Student: How does the starting design sit on its target, a bacterial acylphosphatase?

Target sequence: MDAQSTAEVRAHAFVHGRVQGVGFRNFVLQTARRLGLKGWARNRINGTVEVVAQGPKPAVEALLKALERGPALAYVTQVEVSWETPQPNEQTPFSLRATR

Starting nanobody: QVQLVESGGGLVQAGDSLRLSCAASGRTFSRYSMGWFRQALGKEREFVAVIAPGGIMKYYTDSVKGRFTISRDNAKNTVYLQMNSLKPEDTAVYYCARIAAASASDFEDPANVDYWGQGTQVTVSS

A model of the two together, with the target as the first chain:
């Protein structure tokens, strides 16, 4: 059995630009679920979209690459990413959280 | 073939700010991810921050999140690290790095750096 498929990374990202009110959170949700990722996304009061994604490194990186482009109506100016220690209680399916 | 020259280091007090600059030679600066690593005395060189070629994707080690900002100016072949709210734990030699193109997914590993600068010392006293 191949145990390396259980190794996970966790990325915490803040997406800046014209990223609220343009379908960004739903874009993230659909992309993350297609990739089988754990985590969540929400709008922030400061105008950013906050994304937490956890799973296999290639899948997390694919989501992060998708954030750079965003949905068609978005204009992304910056994506700030920090790597965090994976959380054992982070669950699927990827979800949306209330604006904070 | 590529030279990276850091500047802006120095001795400061805890809570102060510094801005590091790295001037790169060569024609392909804009095609590469650029980063900063640091090495404290007696420790291994560690990832601090990386910025993608387009300047949009920025990655940070958790301990500097919210305090450090990486940026680049492709017209000037320069990458910057703005360091705010400095702590004694930030004391290290800071190295500018160009990330090898084949290693785009593994920014944090020093083995994936294809060119290093000479380093600039940052010392934060309490």

Tutor: The structures and outcomes here all come from computation, not experiment. Numbering is sequential along each chain. The binder's CDR2 and adjoining framework run along a target strand, with Ile56, Lys58 and Tyr60 making backbone hydrogen bonds to its Val79 and Val81. In CDR3, Asp106 and Glu108 form salt bridges with Lys57 on a target helix.

Student: What is your best estimate: does Y59N+S105G strengthen, weaken or preserve binding?

Tutor: Weakens it greatly, by this estimate, leaving no reliable pose. Binder Tyr59 lies against the target's Val81 and Trp83, which asparagine would cover poorly, while glycine may loosen CDR3. Either could be responsible.

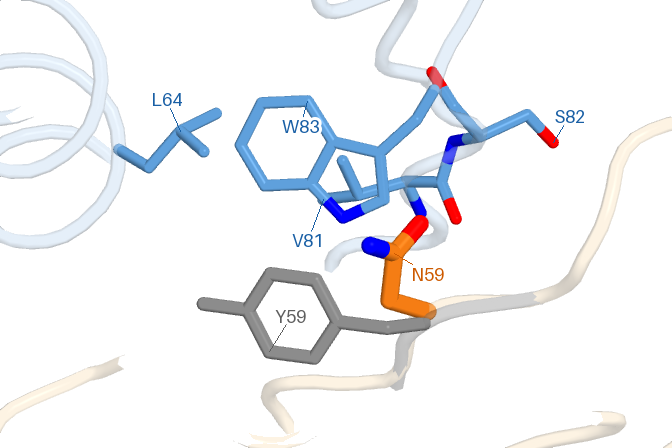
Y59N on the earlier pose near target Val81 and Trp83, with the old side chain gray, the new orange and target residues blue. Only one of the repeated predictions is pictured each time, with dashes for its possible hydrogen bonds; some don't hold up in repeat predictions, and the text doesn't count them.

Student: Should S105T go into affinity maturation?

Tutor: Yes; it is predicted to boost binding, and joins the baseline. Serine offers a backbone hydrogen bond to target Lys57, whereas threonine nestles against Lys57, Glu61 and Trp83. Its extra methyl probably improves the fit enough to outweigh a lost salt bridge from binder Glu108.

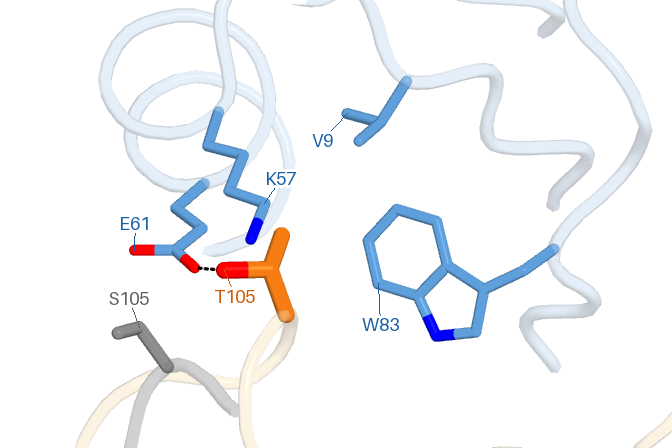
S105T on the new pose, beside target Lys57, Glu61 and Trp83.

Student: My colleague thinks I56A+A104S binds more poorly than the baseline. Is that true?

Tutor: Yes, far more poorly in the prediction, with no settled placement. Binder Ile56 rests on the target's Glu68, Thr77 and Gln78, while Ala104 only grazes Glu61 and Trp83. Shrinking the isoleucine is the likelier cause, though it isn't isolated.

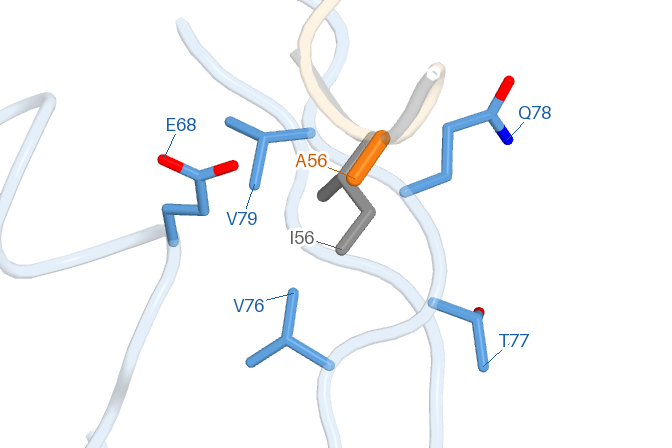
I56A on the earlier pose, near target Glu68, Thr77 and Gln78.

Student: Is binding enhanced by T105D?

Tutor: No, predicted binding is sharply diminished, and the pose becomes uncertain. Aspartate gives up threonine's methyl and would put a negative charge beside target Glu61, which probably repels it.

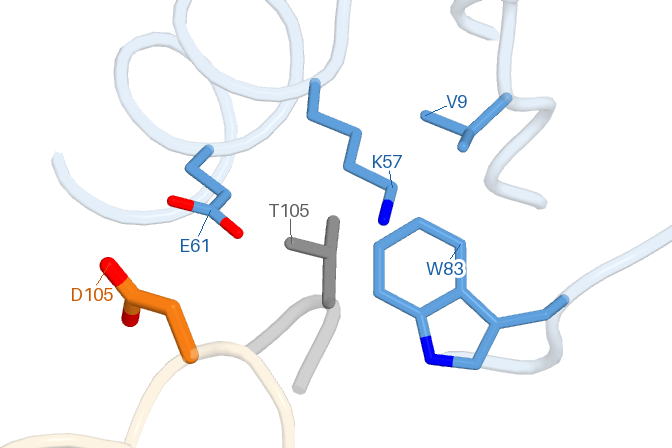
T105D on the earlier pose, beside target Lys57, Glu61 and Trp83.

Student: Say whether M57Y+K58L raises binding.

Tutor: It doesn't; modelled binding falls steeply, without a dependable pose. Binder Met57 fits against the target's Leu64, Glu68 and Val79, where a rigid ring may be too bulky. Leucine also cannot make Lys58's side-chain hydrogen bond to target Gln78. The effects aren't separated here.

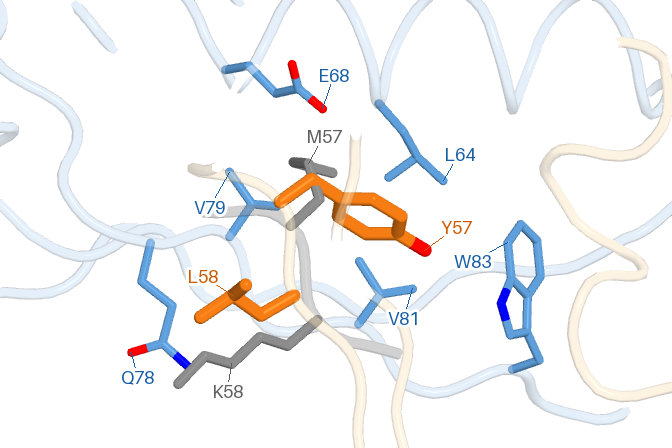
M57Y+K58L near target Leu64, Glu68, Gln78 and Val79.

Student: Which binds more tightly, I56L+D106P or the baseline?

Tutor: The baseline, by a wide computed margin; the variant finds no convincing position. Leucine lacks the branch near the backbone that suits isoleucine to a strand. Binder Asp106 hardly reaches target Lys57 at this stage, but proline could distort its loop.

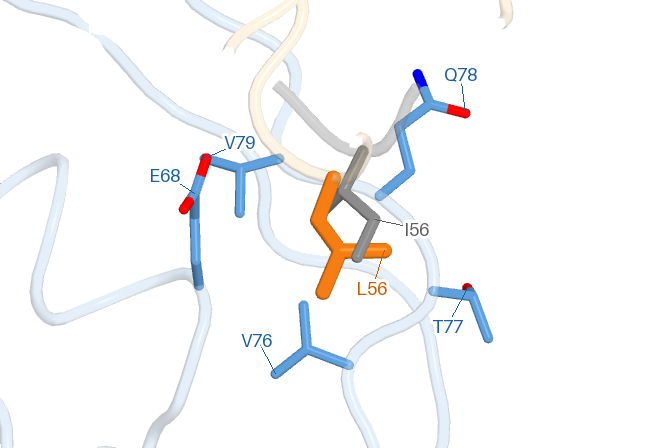
I56L near target Glu68, Thr77 and Gln78.

Student: By your estimate, what does K58L+T105D do to binding?

Tutor: Weakens it, by this estimate, though a pose survives. Leu58 keeps the backbone pairing and touches the target's Gln78 and Glu80, but loses the hydrogen bond to Gln78. Asp105 trades threonine's packing for a like charge near target Glu61. The contacts don't explain why this pair suffers less than T105D alone.

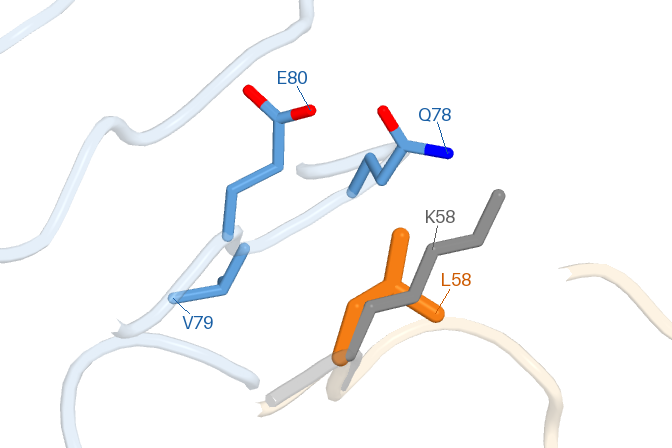
K58L beside target Gln78, Val79 and Glu80.

Student: Should K58F+T105A be carried forward?

Tutor: No; it seems to undermine predicted binding severely, and no trustworthy pose remains. Phenylalanine cannot hydrogen-bond to target Gln78 as lysine does, and alanine offers less surface to target Lys57, Glu61 and Trp83. Both may contribute.

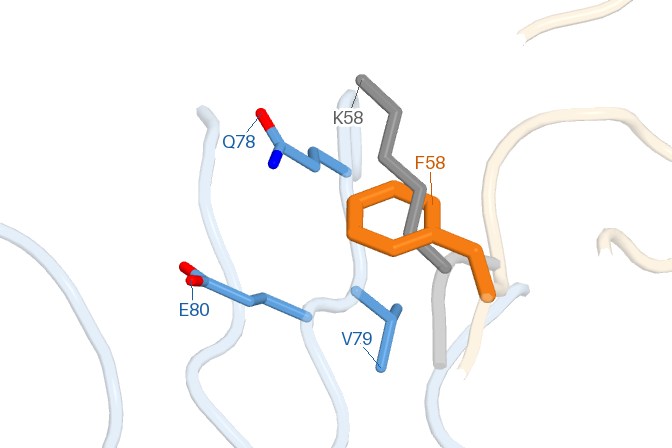
K58F beside target Gln78, Val79 and Glu80.

Student: Is my colleague right to suspect that Y59D binds more poorly than the baseline?

Tutor: Yes, it is expected to bind much more poorly, with no clear docking position. This substitution stands alone, so position 59 itself matters. A short, charged side chain presumably cannot replace the ring covering the target's hydrophobic Val81 and Trp83.

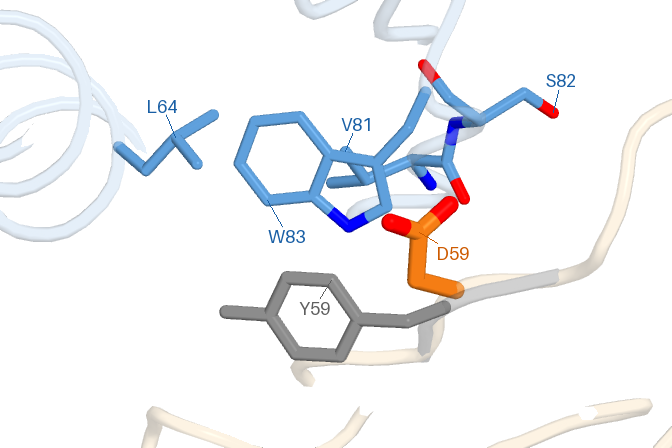
Y59D on the earlier pose, near target Val81 and Trp83.

Student: Does I56F enhance binding?

Tutor: No, computed binding is greatly diminished and the pose unresolved. Phenylalanine is hydrophobic too, so isoleucine's shape probably matters, both against target Glu68, Thr77 and Gln78 and for holding the backbone beside Val79.

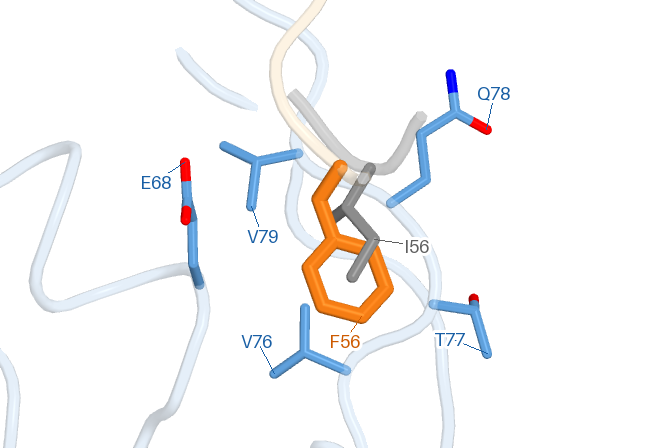
I56F near target Glu68, Thr77, Gln78 and Val79.

Student: Tell me whether A52N+K58R raises binding.

Tutor: It does in the prediction, and both enter the baseline. Binder Ala52 has no lasting contact, but asparagine reaches target Glu68 with a hydrogen bond, its amide suiting the carboxylate. Arg58 keeps the backbone pairing and still leans on target Gln78, without lysine's hydrogen bond. The new link to Glu68 may explain the gain.

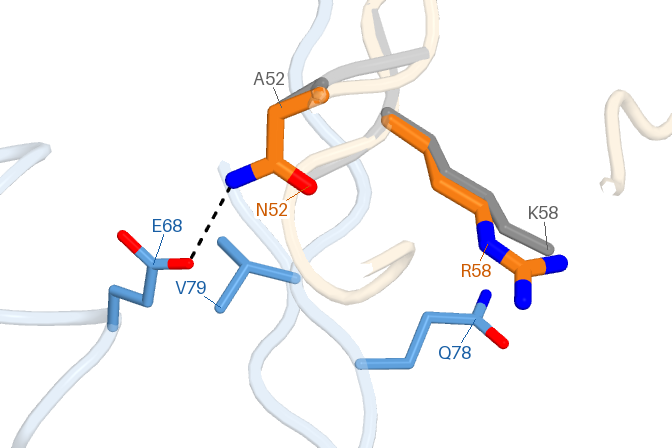
A52N+K58R near target Glu68, Gln78 and Val79.

Student: Compare S33N+R58K with the baseline: which binds more tightly?

Tutor: Neither; they look equivalent in the model, so the baseline stays. Binder position 33 makes no steady contact either way, and lysine regains its hydrogen bond to target Gln78 without evident benefit. That hints that Asn52 supplies the previous round's gain.

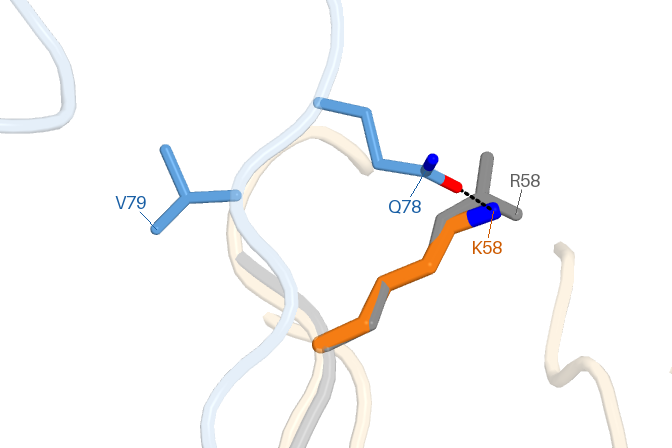
R58K beside target Gln78 and Val79.

Student: Would you estimate that I56P+E108D strengthens, weakens or preserves binding?

Tutor: Weakens it drastically, by this estimate, with no credible pose. Proline lacks a backbone NH and could disrupt the pairing with target Val79. Aspartate also shortens the side chain resting on target Trp83, so the blame can't be assigned.

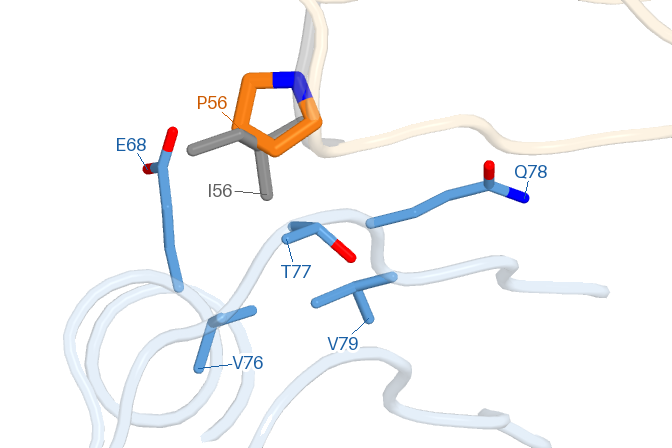
I56P on the earlier pose, near target Thr77, Gln78 and Val79.

Student: Should A104P+E108I go into affinity maturation?

Tutor: Yes; it seems to boost modelled binding, and both join the baseline. Pro104 presses against target Glu61 in place of alanine's backbone hydrogen bond, while Ile108 only brushes target Trp83, where glutamate packs. Meanwhile, target Lys57 gains a hydrogen bond from binder Thr105 and a salt bridge from Asp106. Proline may steady the loop, but neither substitution is tested alone.

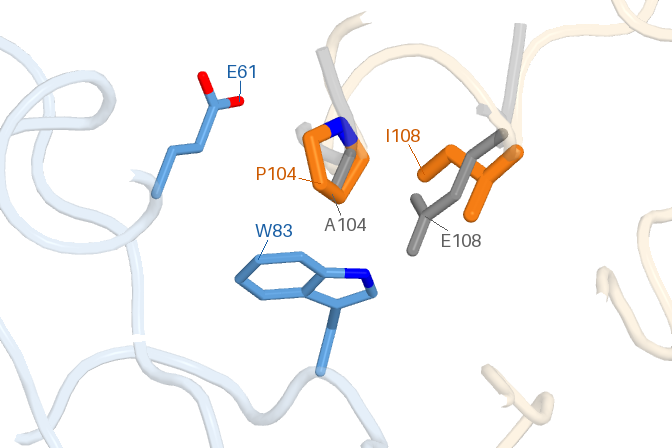
A104P+E108I near target Glu61 and Trp83.

Student: My colleague expects Y59K to bind more poorly than the baseline. What is your opinion?

Tutor: The prediction agrees: much more poorly, with no well-defined pose. Binder Tyr59 still covers target Val81 in this baseline. Since either charge fares badly, the loss of the aromatic ring is probably what matters.

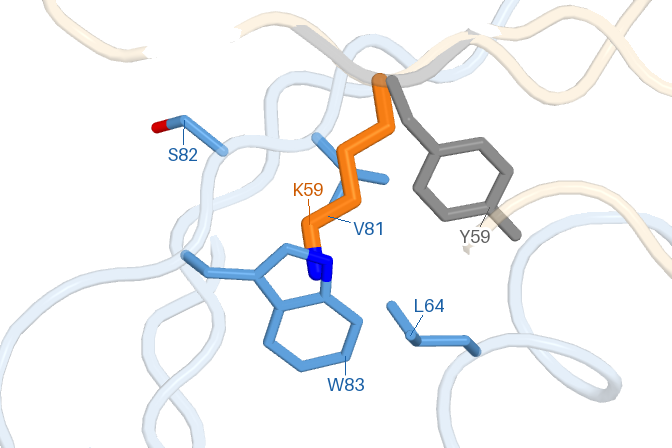
Y59K on the earlier pose, near target Val81 and Trp83.

Student: On the present baseline, is binding enhanced by S33N+R58K?

Tutor: No, predicted binding is essentially unaltered, and the baseline stands. Binder Asn33 again finds no steady partner. Lysine adds its hydrogen bond to target Gln78, but both long, positive side chains pack there and preserve the backbone pairing.

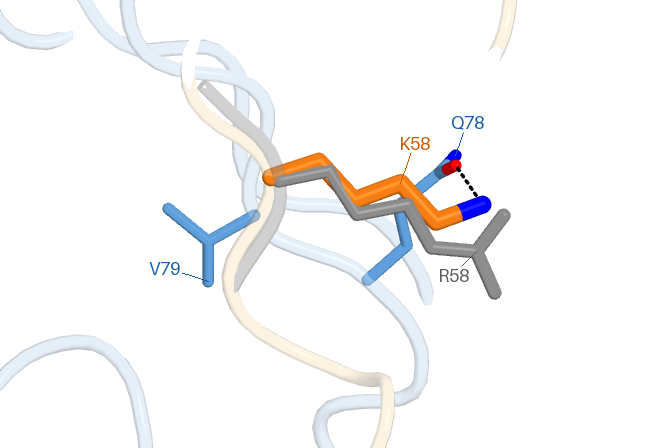
R58K next to target Gln78 and Val79.

Student: Which design is best overall?

Tutor: The one carrying A52N+K58R+A104P+S105T+E108I, which has a confidently modelled interface and is predicted to bind far better than the start.

Final nanobody: QVQLVESGGGLVQAGDSLRLSCAASGRTFSRYSMGWFRQALGKEREFVAVINPGGIMRYYTDSVKGRFTISRDNAKNTVYLQMNSLKPEDTAVYYCARIAAASPTDFIDPANVDYWGQGTQVTVSS

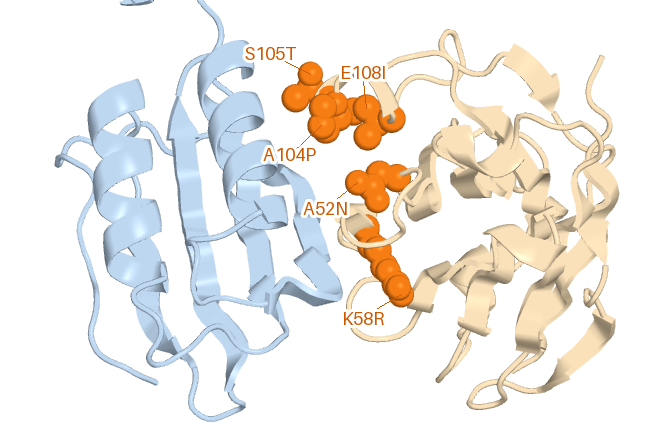
The final complex, with the target pale blue, the binder pale orange and side chains that differ from the start as orange spheres.

Student: So what does this target want from a binder?

Tutor: The predictions favor backbone pairing with its Val79 and Val81 through binder positions 56, 58 and 60. Along that stretch they favor isoleucine at 56, lysine or arginine at 58 and tyrosine at 59, with Met57 retained against target Leu64. Asparagine at 52 adds a hydrogen bond to target Glu68.

In CDR3, they favor threonine at 105, fitted among the target's Lys57, Glu61 and Trp83, with Asp106 pairing with Lys57. Pro104 and Ile108 are supported only as a pair. They disfavor reshaping Ile56, putting a charge in place of Tyr59, or bringing a negative charge to 105 beside the target's Glu61.